The target is a very short patch repair endonuclease, an enzyme of DNA mismatch repair. Its binding site combines aromatic and positively charged side chains on helices and neighbouring loops.

Target sequence: MPKKYSEERIKVPRFNEESGFYTTPQRSKIMSKIRGKNTIPEMAFRKALYAAGYRYRVDYKKLIGKPDIALNKYKTVIFIDGEYWHGKNWKERKPKIKTNRAFWIAKIERNMQRDEEVNRELERLGYSIFRFWETEVKKELEKCLQLVLKHLDKMENQDNNKLH

The starting design is an 84-residue minibinder: MQRRLNEAEKARVVRFLSEKVGEAKSYRFSNYDEEPKYSYAHLDYENEKGDLFIFVVAYEIATKKVTILDTQSGESYELDLRKQ

Folding the sequences together gives this model.
Amino acid sequence: MPKKYSEERIKVPRFNEESGFYTTPQRSKIMSKIRGKNTIPEMAFRKALYAAGYRYRVDYKKLIGKPDIALNKYKTVIFIDGEYWHGKNWKERKPKIKTNRAFWIAKIERNMQRDEEVNRELERLGYSIFRFWETEVKKELEKCLQLVLKHLDKMENQDNNKLH
Amino acid sequence: MQRRLNEAEKARVVRFLSEKVGEAKSYRFSNYDEEPKYSYAHLDYENEKGDLFIFVVAYEIATKKVTILDTQSGESYELDLRKQ
């Protein structure tokens, strides 16, 4: 069963002398944890991948599309996309934009076009591409991870075949 | 030139939104995208009633103007960080 992400969001302090607007020795440690940022789905995925024994580059600017995760040894890249600006369910979402429509539609459609161009070029360069919606990773981390791990194991076996 | 909203500017965005959709219980900026003129992010927002919102935030770097799309209502808001 996939586990939900353990994300620590920024919590807005409320008026309460005991709750967190004050810096005390004990609260200083808590505030350090909060400033260490909430765990995001991408970070949870990276931690799981690292724990499985894989090493990778993050935000890999040397490759088209700047993949969130690049496993260069396996010619494999992973994107974890925000649903809205990468156009999930765009046919249904586009008409719902009411104001500043030209600005938002142009931005989102340009992102979708760029994603297609990036995928095509990465495939031409021989890369395997995984794209997950951020919400998929948040809700079903283990399922997303297993898809990638199965692929990486297959790629590892291909490398071993060179020894035959 | 600053490419992303800093912590004070994020707080201003959240305070601005609290007047639109209720006091923030929690929020998270994520999923940044950088262009020469704009820095974009998702903003996951939970109000005090437990209602969940996803905003898309566009920060125009040169002008310090922020445009915010409520992905559920389709409404946009604008905030000029140079004012107040």

The binder's strands lie against the target's Tyr84, Trp85, Phe103 and Trp104, with target Lys107 and Arg110 nearby. All structures and outcomes here reflect a computational prediction of the interface, and none is a laboratory measurement. Mutations are always in the binder, and each variant is built on and compared with the current lead, initially the starting design.

## Variant 1

Problem: What happens when loop residue Thr71 changes to Val and Ser76, on strand 5, to Thr?

Solution: Computed binding goes down. In the current lead, Thr71 rests against target Tyr84, while Ser76 hydrogen-bonds to target Thr99 and Trp104. An extra methyl group might disturb those bonds, but the variant cannot be placed reliably, and neither mutation is isolated.

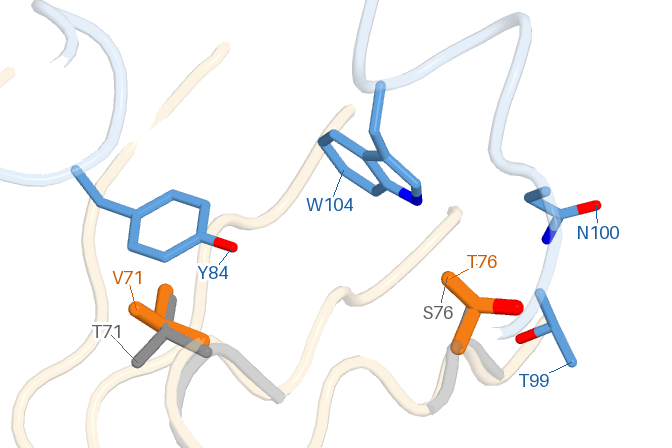
Thr71 to Val and Ser76 to Thr, overlaid on the earlier pose, with old side chains gray, new ones orange and target Tyr84, Thr99 and Trp104 blue. Throughout, dashed lines are the polar contacts of just the one model drawn; a bond that most other predictions lack is treated as absent in the text.

## Variant 2

Problem: What follows from Arg28 to Gln on strand 1, with Glu75 to Asp on strand 5?

Solution: The modelled interaction is about as strong as before, so the current lead stays. Gln28 removes a positive charge beside target Arg9 and hydrogen-bonds to the backbone of target Glu7. The shorter Asp75 only grazes target Lys98, where Glu75 makes closer contact. These effects may cancel, or both may be minor.

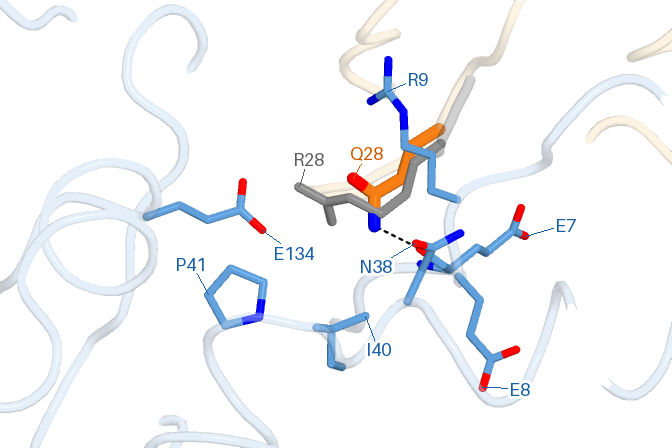
Arg28 to Gln, near target Glu7, Arg9 and Ile40.

## Variant 3

Problem: How does the binder respond to Ala58 to Leu on strand 3, plus Glu75 to Leu?

Solution: Computed binding drops sharply, leaving no dependable pose. Ala58 fits against target Phe103 and Trp104, where leucine may be too bulky. Replacing Glu75 also removes a negative charge beside target Lys98, so either mutation could be responsible.

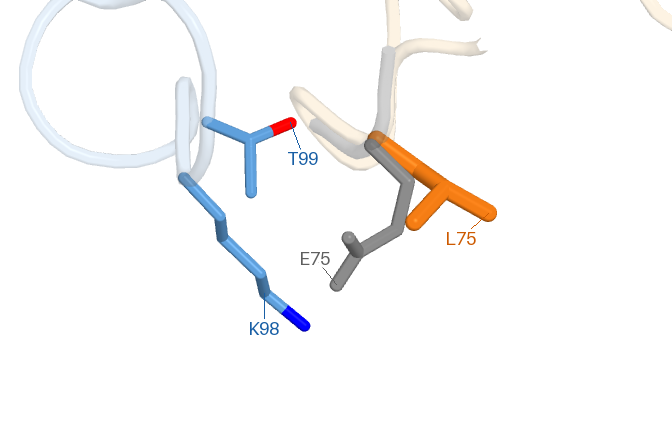
Glu75 to Leu, overlaid on the earlier pose beside target Lys98 and Thr99.

## Variant 4

Problem: On strand 2, what do Tyr38 to Gly and Asp44 to Glu do?

Solution: They make the modelled interaction much weaker, and the binder's placement becomes uncertain. Glycine removes the ring that meets target Phe103 and may loosen the strand. Glutamate keeps the charge of Asp44, but its length might not suit the salt bridge to target Arg9.

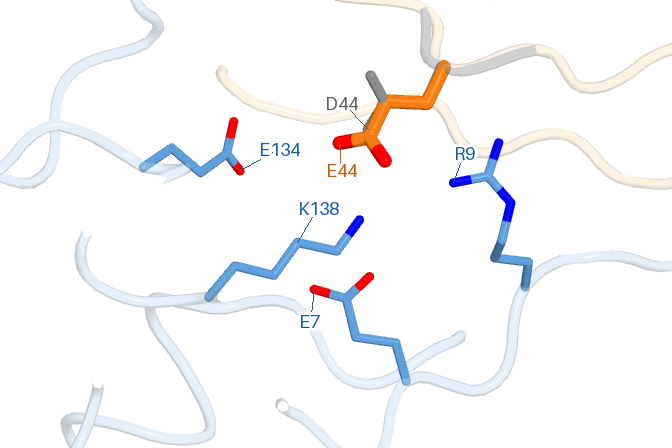
Asp44 to Glu, overlaid on the earlier pose near target Arg9, Glu134 and Lys138.

## Variant 5

Problem: What is the effect of Tyr40 to Phe, on strand 2?

Solution: Computed binding goes up, and this variant becomes the current lead. Tyr40 touches target Trp85 and Lys107; Phe40 keeps these partners and adds target Phe103 and Trp104. Losing the hydroxyl plausibly lets the ring settle further into the aromatic patch. The backbone of binder Asn31 also gains a hydrogen bond to target Trp85.

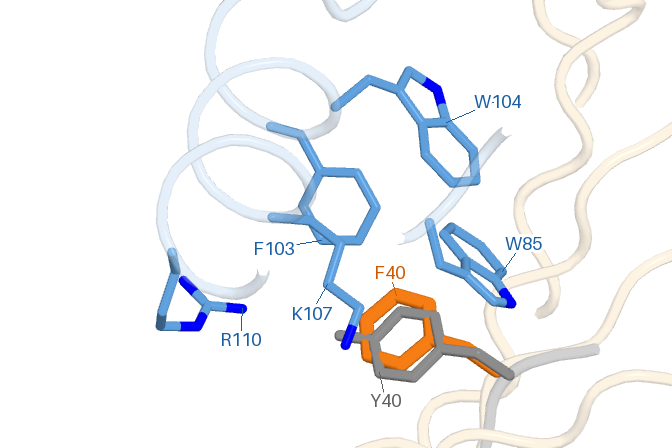
Tyr40 to Phe, among target Trp85, Phe103, Trp104 and Lys107.

## Variant 6

Problem: What if Phe40 to Tyr is combined with Ser76 to Ala?

Solution: The modelled interaction gets far weaker, with no reliable pose. Position 40 merely returns to its starting residue, so suspicion also falls on Ala76. It lacks the hydroxyl with which serine can hydrogen-bond to the target's Thr99 backbone and Trp104.

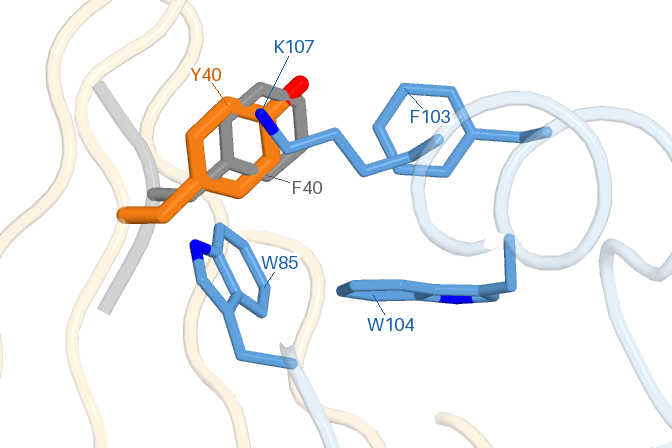
Phe40 to Tyr, with target Trp85, Phe103, Trp104 and Lys107.

## Variant 7

Problem: How does Tyr38 to Leu fare alongside Leu69 to Lys, on strand 4?

Solution: Computed binding falls steeply, and the prediction settles on no clear arrangement. Leu69 sits among target Tyr84, Ile97 and Trp104, where burying a lysine's charge is probably costly. Leucine at 38 also gives up the aromatic contact with target Phe103.

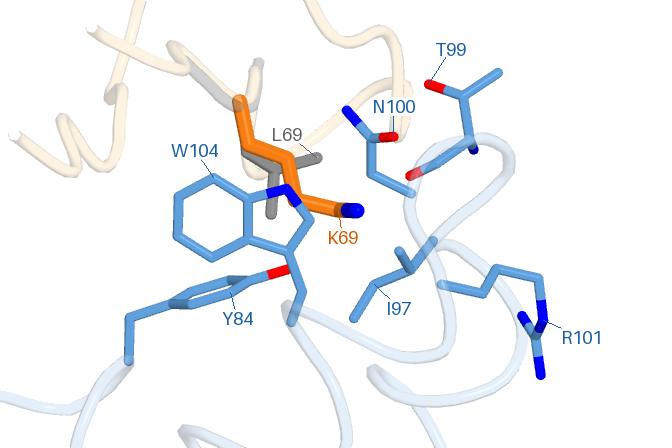
Leu69 to Lys, overlaid on the earlier pose among target Tyr84, Ile97 and Trp104.

## Variant 8

Problem: What comes of Tyr27 to Asp, on strand 1, together with Ala58 to Ile?

Solution: The result is a much weaker modelled interaction, without a trustworthy pose. Isoleucine may crowd target Phe103 and Trp104, as suspected for leucine here. Tyr27 has no consistent target contact in the current lead, but aspartate suits strands poorly and could unsettle the fold.

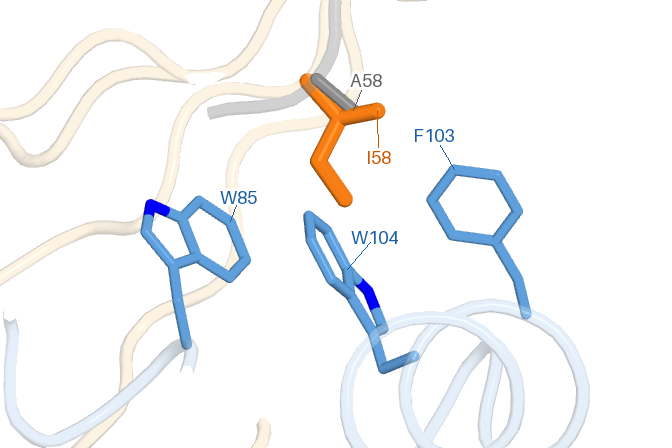
Ala58 to Ile, overlaid on the earlier pose against target Trp85, Phe103 and Trp104.

## Variant 9

Problem: What do Phe29 to Leu, on strand 1, and Leu69 to Ile do together?

Solution: Computed binding goes down a long way, and the binder's position is unresolved. Isoleucine branches nearer the backbone than leucine and may fit target Tyr84, Ile97 and Trp104 less well. Phe29 makes no lasting contact with the target, though it might support the binder's own structure.

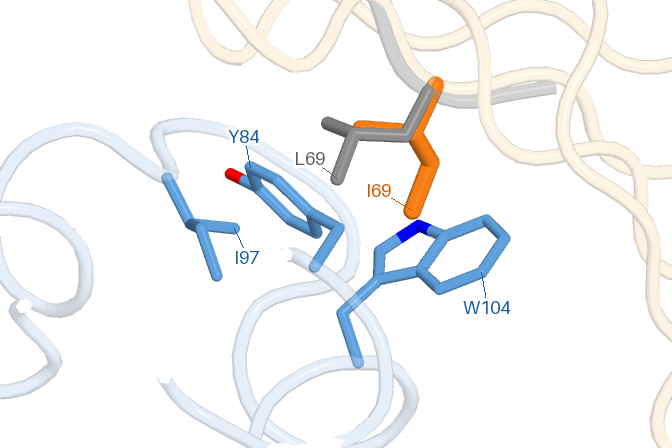
Leu69 to Ile, overlaid on the earlier pose beside target Tyr84, Ile97 and Trp104.

## Variant 10

Problem: On strand 1, what follows from Ser26 to Leu and Asp33 to Leu?

Solution: The modelled interaction weakens greatly, and no convincing pose emerges. Asp33 forms a salt bridge with target Lys107 and a hydrogen bond with target Asn111, and leucine can make neither. That loss seems the likelier cause, since Ser26 has no regular target partner, but the mutations are not separated.

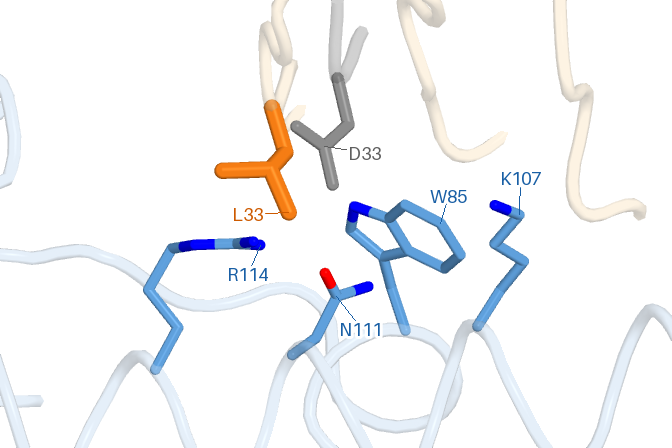
Asp33 to Leu, near target Lys107, Asn111 and Arg114.

## Variant 11

Problem: What if Phe40 to Tyr is paired with Val56 to Leu, on strand 3?

Solution: Computed binding rises sharply, and both mutations pass into the current lead. Leu56 meets the same target residues as valine (Tyr84, Trp85 and Trp104), but its longer side chain probably fills the space better. Tyr40 gives up the contacts with target Phe103 and Trp104. Because this variant differs from the starting design only at 56, the gain points to leucine.

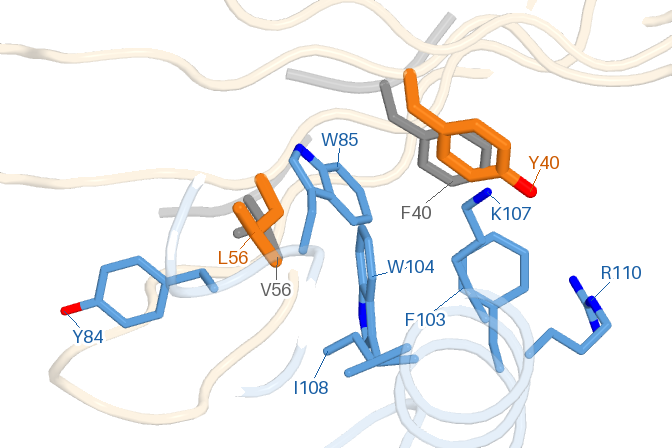
Phe40 to Tyr and Val56 to Leu, against target Tyr84, Trp85, Phe103 and Trp104.

## Variant 12

Problem: What does Glu35 to Pro do on strand 1?

Solution: It leaves the modelled interaction far weaker. The salt bridge from Glu35 to target Lys107 disappears, and proline finds no stable partner. Binder Asp33 loses its bridge to that lysine too, suggesting that proline distorts the local backbone as well as removing a charge.

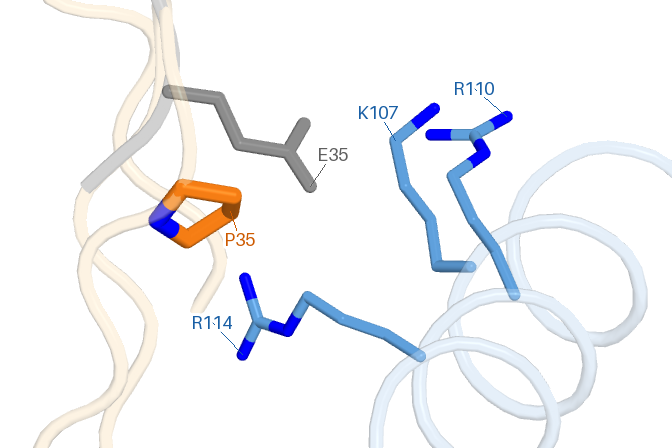
Glu35 to Pro, facing target Lys107, Arg110 and Arg114.

## Variant 13

Problem: How does Asn31 to Ser, on the same strand, compare?

Solution: Computed binding goes down. Serine keeps a hydrogen bond to target Glu134 and adds one from its backbone to target Trp85, so the local contacts do not explain the decline. Binder Asp33 loses a salt bridge to target Arg114, which may contribute.

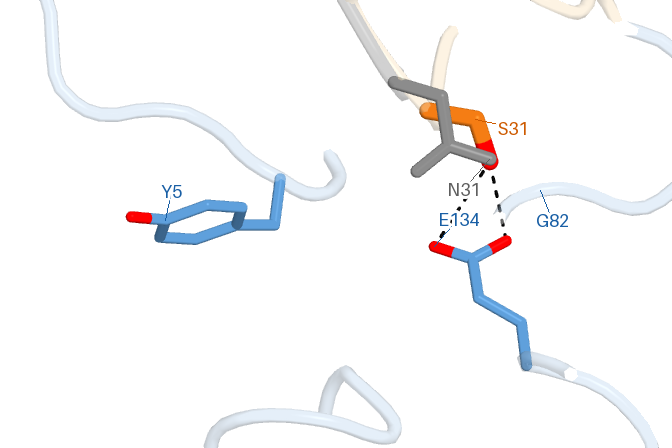
Asn31 to Ser, with target Tyr5, Gly82 and Glu134.

## Variant 14

Problem: What happens with Tyr32 to Asn, on strand 1, and Thr71 to Val?

Solution: The modelled interaction gets stronger, making this the current lead. The binder shifts, and Asn32 lies against target Trp85, whereas Tyr32 hydrogen-bonds to target Glu7. Val71 keeps the contact with target Tyr84 and offers that ring a more hydrophobic surface. Neither mutation can take sole credit, and Val71 also appears in the unfavourable variant 1, so its companions probably matter.

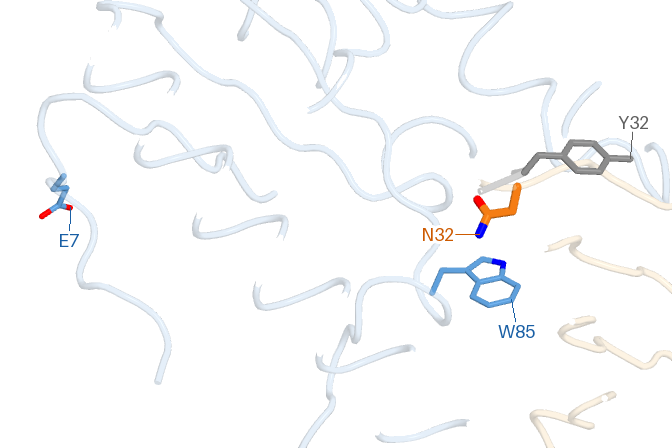
Tyr32 to Asn, with target Glu7 and Trp85.

## Variant 15

Problem: What is the effect of Val57 to Met on strand 3, with Gly74 to Gln on strand 5?

Solution: Computed binding plunges, and the binder adopts a different pose. Gly74 pairs backbone to backbone with target Lys98 and Thr99, whereas Gln74 ends up at target Phe15 and Arg27. The original pairing may need glycine's small size or flexibility. Val57 only brushes the target and Met57 has no steady partner there, though an effect on the fold is possible.

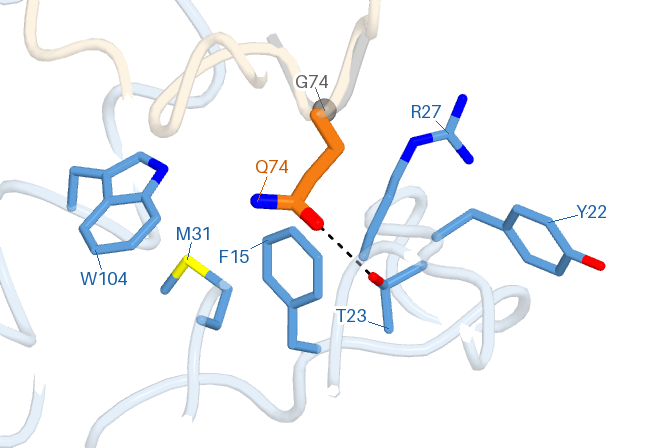
Gly74 to Gln near target Phe15 and Arg27, with the old binder overlaid on the new pose.

## Variant 16

Problem: What does His42 to Gln do on strand 2?

Solution: Computed binding holds roughly level, and the current lead is kept. Histidine skims target Trp85, and glutamine is similarly marginal beside target Tyr84 and Trp85, which may explain the tolerance. Binder Ser73 loses its backbone hydrogen bond to target Lys98 without evident cost.

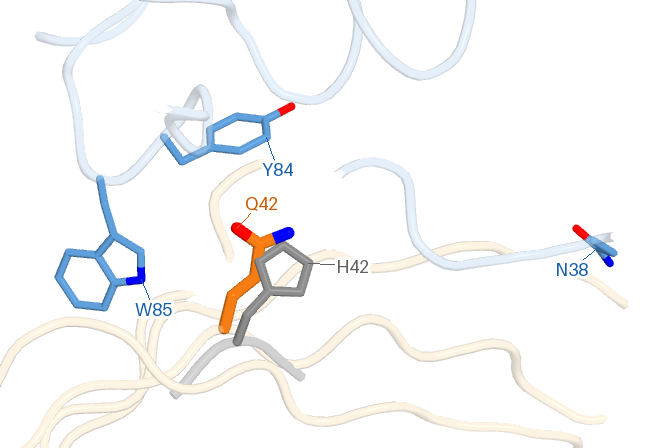
His42 to Gln, near target Tyr84 and Trp85.

## Variant 17

Problem: How does Thr67 to Leu, on strand 4, fare?

Solution: The strength of the modelled interaction hardly changes, and the mutation is not kept. Both side chains lean on target Phe103 and Trp104, so the extra hydrophobic bulk seems to add little. A new hydrogen bond from binder Ser76 to target Asn100 brings no clear benefit.

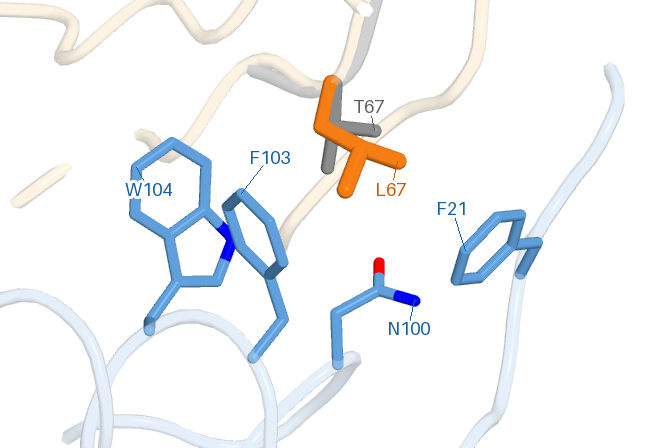
Thr67 to Leu beside target Phe103 and Trp104, with the old binder overlaid on the new pose.

## What the target wants

The best design is variant 14, with far stronger computed binding than the start. It carries Tyr32 to Asn, Val56 to Leu and Thr71 to Val.

Final sequence: MQRRLNEAEKARVVRFLSEKVGEAKSYRFSNNDEEPKYSYAHLDYENEKGDLFIFLVAYEIATKKVTILDVQSGESYELDLRKQ

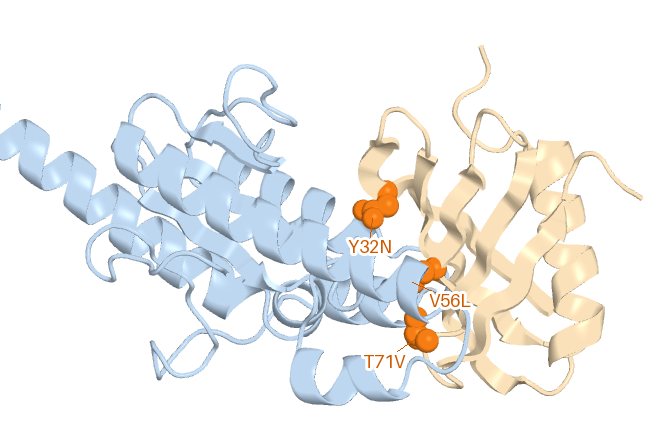
The final complex, with the target pale blue, the binder pale orange and side chains that differ from the start as orange spheres.

The predictions favour a closely fitted hydrophobic face against target Tyr84, Trp85, Phe103 and Trp104. On the binder, leucine at 56 has the clearest support. Around it sit aromatic rings at 38 and 40, a small residue at 58 and leucine at 69, although the evidence for 38, 58 and 69 comes from paired mutations. Phe40 outperforms tyrosine alongside Val56 but is untested with Leu56. Asn32 and Val71 are favoured as a pair, while 42 and 67 tolerate the substitutions tried.

At the edges, the predictions favour acidic binder residues at 33 and 35, facing the target's Lys107 and Arg110 patch. They also favour binder Gly74 and Ser76 for hydrogen bonding along the target's Lys98 and Thr99 loop. In the binder, they argue against proline at 35 and serine at 31 and, less directly, against bulk at 58 or 74, charge or altered branching at 69, and loss of the ring at 38, the acid at 33 or the serine at 76.